A leucine at the end of a helix, just where the chain turns into a loop, is the landmark of this site on the archaeal protein translation factor SUI1 homolog. The binder is a nanobody (VHH). All structures and outcomes here are computational predictions, and none has been tested at the bench.

Target sequence: MSVDICSVCNLPKDLCVCKAIEREGAVHRIKISRTKAKFNKYVTVVDGIEKSQIKEIYKALKRKLACGGAIKDGSIVLQGDHKKKVKDILIALGYKKDIIEEVD

Starting nanobody: QVQLQESGGGLVQPGGSLRLSCAASGSTDGIIAMGWYRQVPGKERELVATIYLNGRELFADSARGRFTISRGNAKNTVYLQMNNLKPEDTAVYYCWSADIDDLSEKTWGQGTQVTVSS

The two are predicted to dock like this:
């Protein structure tokens, strides 16, 4: 009793399109944005850092930027307008340029 | 200051394996990458492998498929596992580190000799 069934999507393998879907959905991007906080001060928000790495990446960002911040809801929040500098620092930490997106 | 200490070099026959270790001490909080270069006498140092803070790994073409790089639990130690060694892998292997506060300069260890000879 055997029909080749894809273990991911449960379709017969001759009908399976998971490889195409995985390539479109497998891109893990980092997004860098800024927004105004209270008293017209900017914060910089970094989304997309994996949970296993976020504490180390946050510590490195704070050290290089000499700023305060926090980790909130799986994102790094940094005091100040650092959007361009954060991208350069992330590249030095090992992230490829093409997975880093500056928003706005 | 960061100080790097290599270990694990030695004499091995072709086809053999060695595991190199590099321990960083001192002001290690700023380290964002560690890796290995090697040097044959009379030639320039060449990249072997790098591991970044985010875990990304890079290898020279000569090392790809035969060598692996990893960090220890405390992340101040890096390892180079070298398999299927060939005579052309004979060199002094240097550990290096990069610091976020000075990206233009690497810190280097003193080197460990690897000799692959029948």

Numbering is sequential along each chain and follows no antibody scheme. The landmark, target Leu93, is surrounded in the starting model by the binder's Ile32 (CDR1) and Tyr52, Leu53 and Asn54 (CDR2). CDR2 also meets the target loop from Gly94 to Lys96, while CDR3 reaches the target's helical Ala60, Arg63, Lys64 and Ala92. Each design mutates the incumbent, the best binder so far, and is compared with it.

## Design 1: D101W

Asp101 in CDR3 forms a salt bridge with target Arg63. Replacing it with tryptophan is predicted to be deleterious, so the starting nanobody remains the incumbent.

The indole lies against target Arg63 and Lys64, while binder Ile100 loses touch with target Ala60 and Arg63. New hydrogen bonds appear elsewhere, including to target Asp14 and Leu15, but apparently do not make up for the lost charge pair and the displaced neighbor.

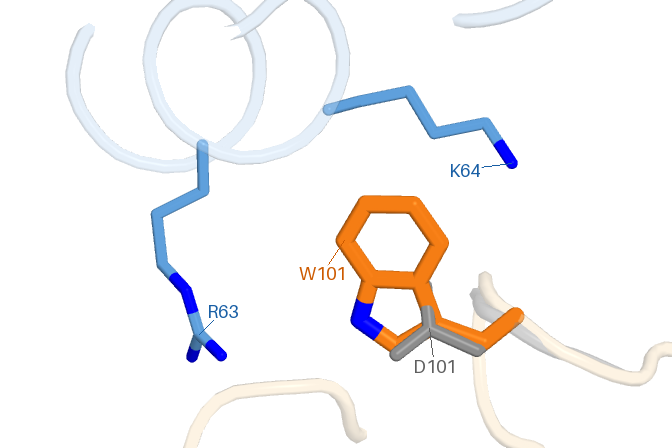
D101W near target Arg63 and Lys64, with the old binder laid onto the new pose; the old side chain is gray, the new one orange and target residues blue. Dashes in these pictures mark polar contacts in a single prediction; the text counts only contacts that most of the models share.

## Design 2: D99S+E105K

Both positions are in CDR3, where Asp99 only grazes target Arg63 and Glu105 has no lasting contact. The pair is predicted to be beneficial and is carried forward.

Neither new residue engages the target. The loop becomes less negative, which might alter its conformation, but the contacts do not explain the gain and neither mutation can be credited alone.

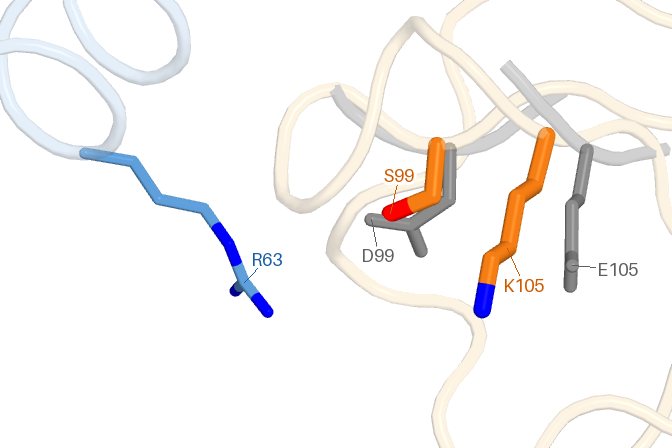
D99S and E105K, with target Arg63.

## Design 3: L103K

Leu103 in CDR3 rests against target Ala92. Lysine here is predicted to be deleterious and is dropped.

Lys103 leaves the alanine and merely brushes target Pro12 and Leu15, while binder Lys106 picks up a contact with target Asp14. An alanine methyl group offers a charged side chain nothing to pair with, so leucine is probably the better partner.

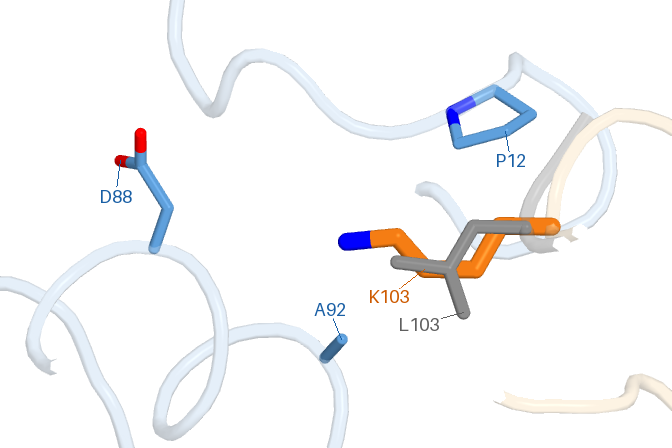
L103K with target Pro12, Asp88 and Ala92, the old binder laid onto the new pose.

## Design 4: A33S

Ala33 in CDR1 follows the interface residue Ile32 but makes no persistent contact itself. The added hydroxyl is predicted to be beneficial, and A33S joins the incumbent.

Ser33 also stays clear of the target, yet the pose shifts. The effect may be indirect, through how the binder's loops sit, since no contact at this position accounts for it.

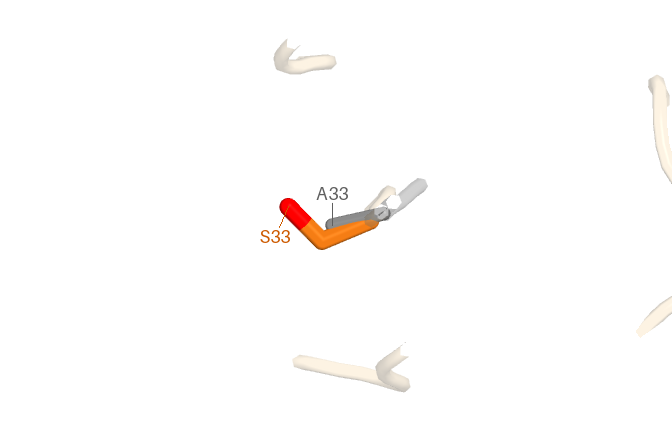
A33S, with no target residue close enough to draw.

## Design 5: L58E+A98I

Neither Leu58 in CDR2 nor Ala98 in CDR3 has a stable contact with the target. Together the mutations are predicted to be beneficial, and both are kept.

The new side chains remain outside the interface, but binder Arg56 gains a hydrogen bond to the backbone of target Gly94. A subtle repositioning of CDR2 could underlie the improvement, although which mutation is responsible is unknown.

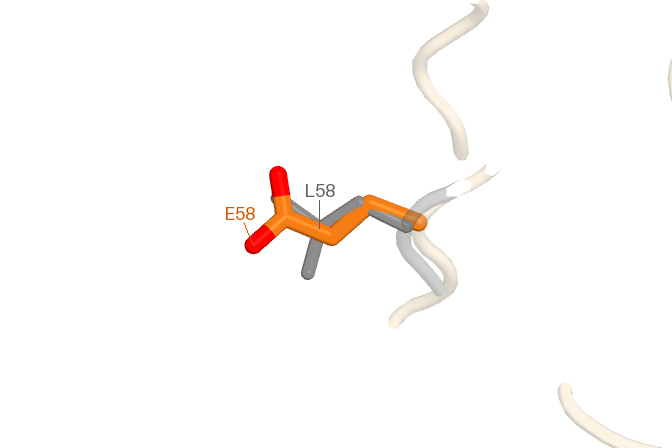
L58E, with no target residue near enough to show.

## Design 6: I100N

Ile100 in CDR3 lies along target Arg63 and Lys64, and forms a backbone hydrogen bond with the lysine. The change to asparagine is predicted to be deleterious, leaving design 5 as the incumbent.

Asn100 retains both interactions with target Lys64 and adds a hydrogen bond to the backbone of target Ala60, but no longer lies against Arg63. Arginine and lysine have long aliphatic stems, and covering them with a nonpolar side chain seems worth more than another polar bond.

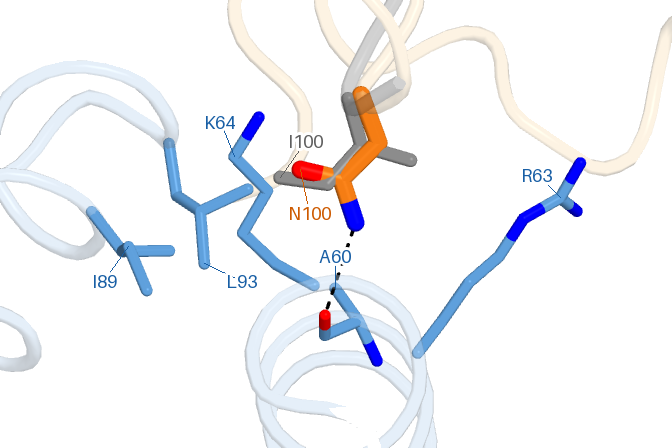
I100N among target Ala60, Arg63, Lys64, Ile89 and Leu93.

## Design 7: L53Y+I100M

Leu53 in CDR2 touches target Glu56 and Leu93, and Ile100 covers target Arg63 and Lys64. This combination is predicted to be strongly deleterious and is discarded.

The contacts actually broaden. Tyr53 additionally reaches target Ile57 and Ala60 and forms a backbone-to-backbone hydrogen bond with target Leu93, while Met100 keeps the isoleucine's contacts and also meets Ala60. Crowding near that alanine is conceivable, but the contacts give no clear explanation and the blame cannot be divided.

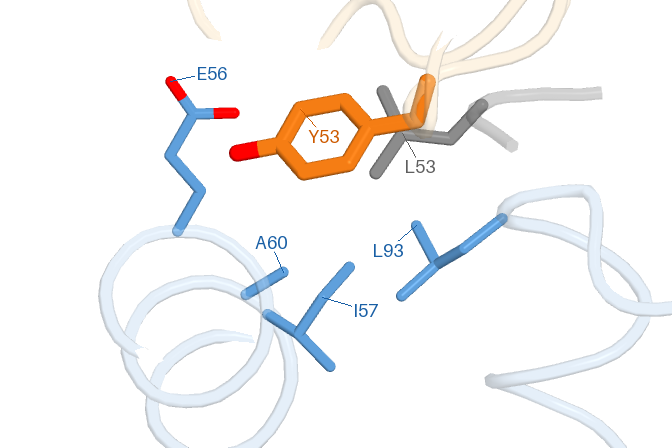
L53Y beside target Glu56, Ile57, Ala60 and Leu93.

## Design 8: Y52S+L53F

In CDR2, Tyr52 covers target Leu93 and Gly94, next to Leu53 on target Glu56 and Leu93. A strongly deleterious effect is predicted, and the incumbent stands.

Ser52 scarcely reaches the tyrosine's partners, while Phe53 makes the same expanded contacts as Tyr53. Losing the ring at position 52 may matter, as may the bulk at 53. Both designs with an aromatic residue at 53 fare badly, but each carries a second mutation.

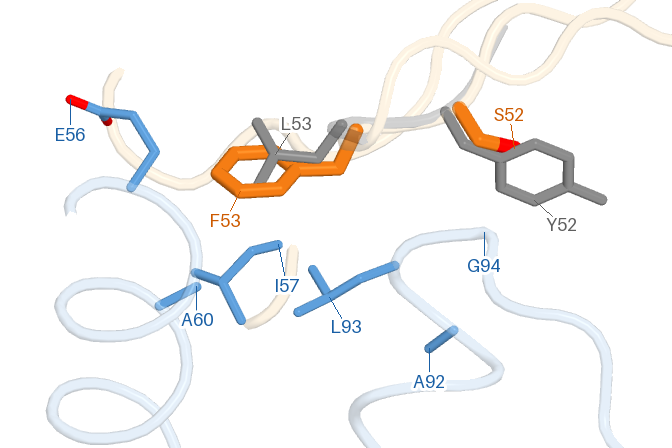
Y52S and L53F with target Glu56, Ile57, Ala60, Ala92, Leu93 and Gly94.

## Design 9: R56G+I100D

Arg56 in CDR2 hydrogen-bonds to the backbone of target Gly94 and lies against target Lys96 despite their like charges. Ile100 sits on target Arg63 and Lys64. Mutating both is predicted to be strongly deleterious, so neither change is kept.

Gly56 has no lasting contact. Asp100 forms a salt bridge with target Arg63, but binder Asp101 loses its own, and binder Leu103 loses a contact it has in the incumbent with target Lys64. The charge pair thus only changes hands, probably at the cost of nonpolar cover and a hold on the target loop.

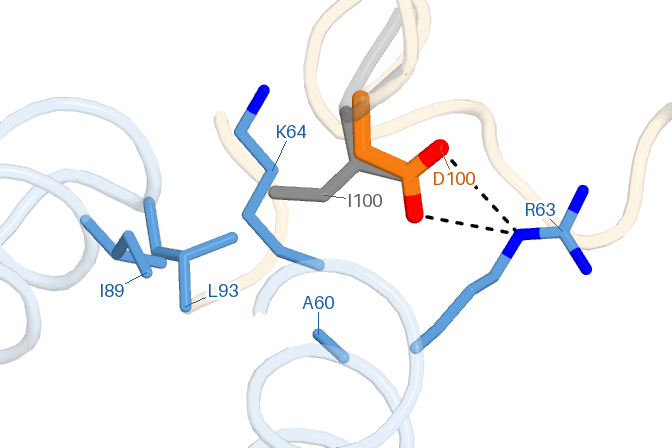
I100D with target Ala60, Arg63, Lys64, Ile89 and Leu93.

## Design 10: Y52F

This mutation removes the hydroxyl from Tyr52, which lies over target Leu93 and Gly94. It is predicted to be neutral, and the incumbent keeps its tyrosine.

Phe52 touches the same residues, suggesting that the ring does the work and the hydroxyl is dispensable.

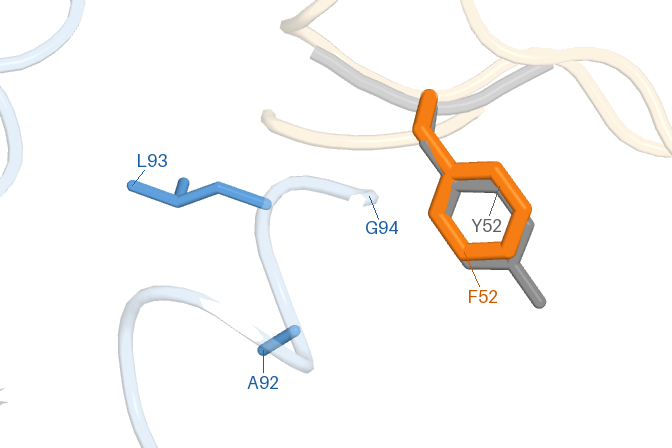
Y52F with target Ala92, Leu93 and Gly94, the old binder laid onto the new pose.

## Design 11: R56V+I100E

Binder Arg56 contacts target Gly94 and Lys96, and binder Ile100 contacts target Arg63 and Lys64. The prediction for valine and glutamate in their place is strongly deleterious, and the pair is set aside.

The complex has no reliable modelled arrangement, so new contacts cannot be read. As in design 9, giving up the arginine's hydrogen bond and putting a charge at a nonpolar position could each contribute.

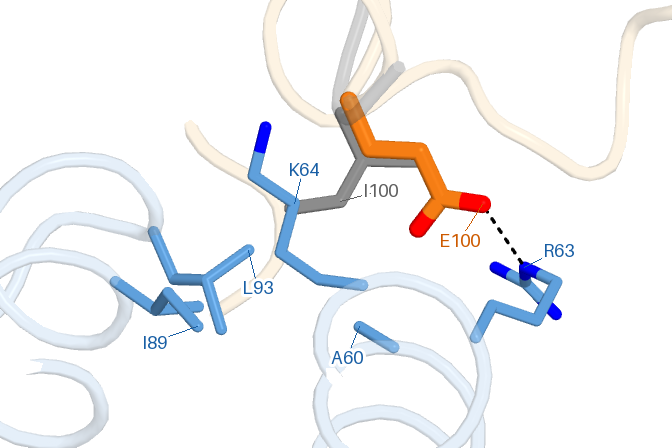
I100E and target Ala60, Arg63, Lys64, Ile89 and Leu93.

## Design 12: E57T

Glu57 in CDR2 has no regular partner on the target. Threonine is predicted to be neutral and is not adopted.

Thr57 finds no partner either, consistent with a side chain that lies outside the interface.

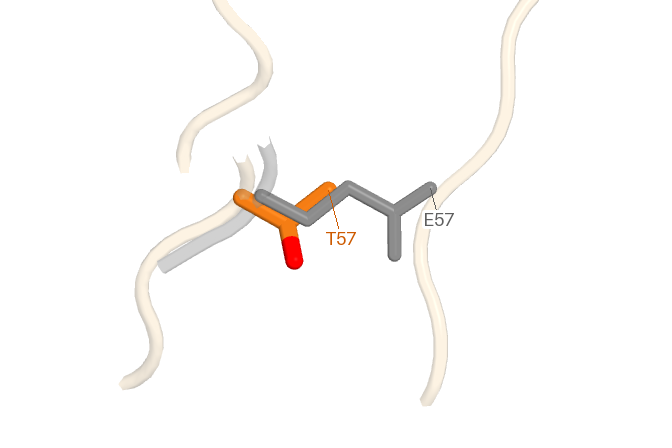
E57T, with no target residue within drawing range.

## Design 13: N54D+I100D

Asn54 in CDR2 forms backbone hydrogen bonds with target Gln53 and Leu93, bonds to the backbone of target Gly94, and nestles against Gly94 and Tyr95. Ile100 covers target Arg63 and Lys64. Two aspartates here are predicted to be strongly deleterious, and the incumbent is unchanged.

No dependable pose emerges. Aspartate lacks the amide's hydrogen-bond donor and may be repelled by backbone carbonyls at the helix end, but I100D could equally be at fault.

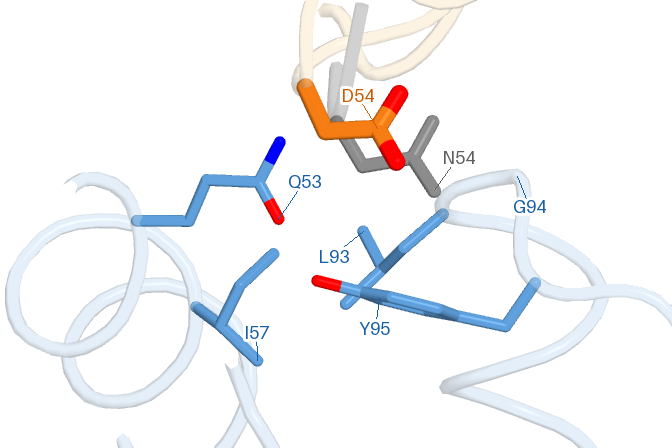
N54D laid onto the earlier design's pose, with target Gln53, Ile57, Leu93, Gly94 and Tyr95.

## Design 14: Y52T

Threonine replaces the Tyr52 ring that spans target Leu93 and Gly94. On its own, this is predicted to be strongly deleterious and is rejected.

Thr52 reaches only target Gly94, and binder Leu103 loses target Lys64. With phenylalanine tolerated and serine part of a poor design, the likely requirement is a ring large enough to cover the target's leucine.

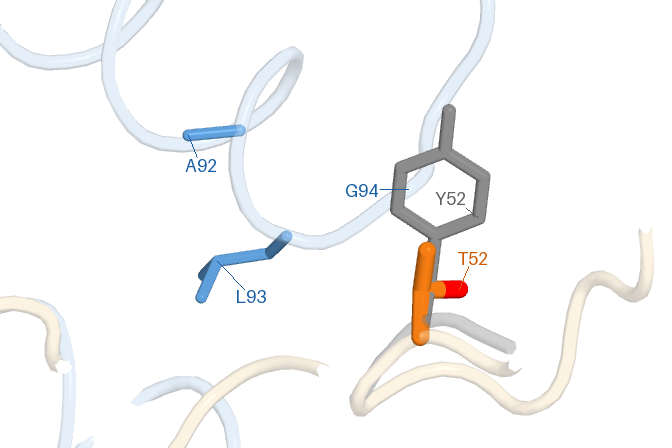
Y52T next to target Ala92, Leu93 and Gly94.

## Design 15: N54S

Asn54 hydrogen-bonds with target Gln53, Leu93 and Gly94 and touches Tyr95. Shortening it to serine is predicted to be deleterious, so asparagine stays.

Ser54 preserves these contacts and adds a bond to the backbone of target Leu93. Binder Leu53 gains target Ile57, while binder Leu103 loses target Lys64. The local contacts do not explain the loss, though the longer amide may seat the binder better.

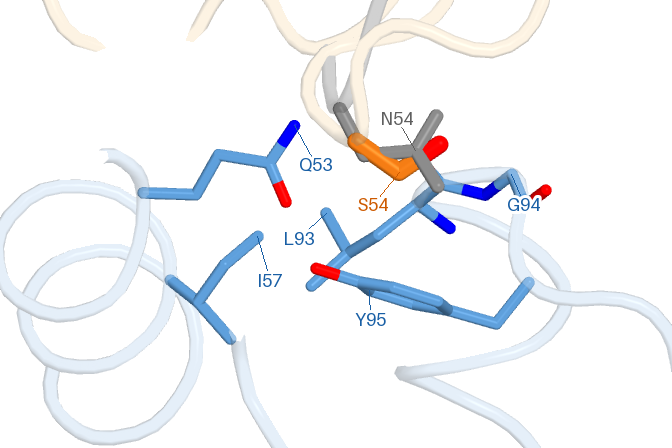
N54S amid target Gln53, Ile57, Leu93, Gly94 and Tyr95.

## Design 16: E58D+S104K

Glu58 in CDR2 and Ser104 in CDR3 both lack sustained target contacts. Their joint effect is predicted to be neutral, and the incumbent is retained.

Asp58 and Lys104 likewise stay off the target, which probably explains the tolerance.

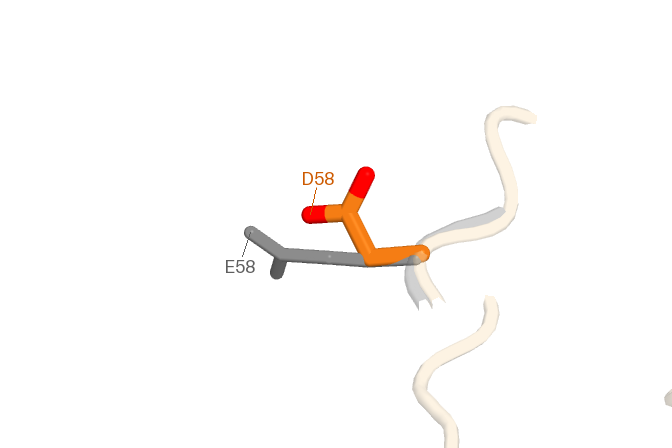
E58D with the old binder laid onto the new pose and no target residue close enough to draw.

## What the predictions favor

The best binder overall is design 5, which carries A33S+L58E+A98I+D99S+E105K. It is predicted to be far better than the start, with a confidently modelled interface.

Final nanobody: QVQLQESGGGLVQPGGSLRLSCAASGSTDGIISMGWYRQVPGKERELVATIYLNGREEFADSARGRFTISRGNAKNTVYLQMNNLKPEDTAVYYCWSISIDDLSKKTWGQGTQVTVSS

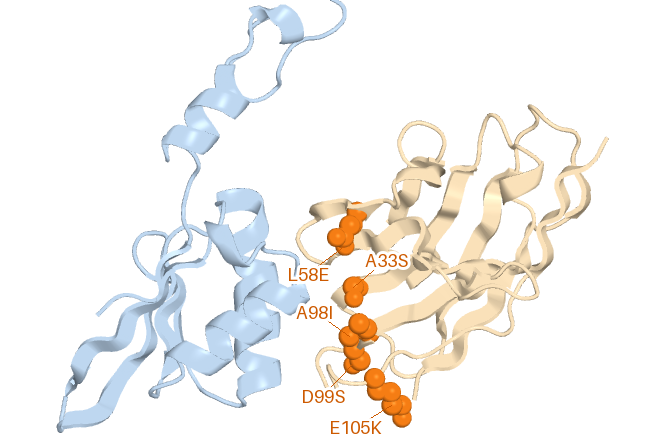
The final complex, with the target in pale blue, the binder in pale orange and side chains that differ from the start as orange spheres.

Every gain comes from positions with little or no direct target contact, so the predictions favor preserving the contact residues and varying their neighbors.

Around target Leu93 and Gly94, they favor an aromatic ring at binder position 52 and a neutral amide at 54 to hydrogen-bond with the backbone. Binder Leu53 and Arg56 are retained, though only ever changed alongside other mutations, and Ile32 is untested. At target Arg63 and Lys64, the preferred arrangement is nonpolar Ile100 along the stems and acidic Asp101 paired with the arginine, with Leu103 covering target Lys64 and Ala92.

The predictions argue against small residues at binder position 52, serine at 54, tryptophan at 101, lysine at 103 and asparagine at 100. On the weaker evidence of paired mutations, aromatics at 53 and acids at 54 or 100 are also best avoided.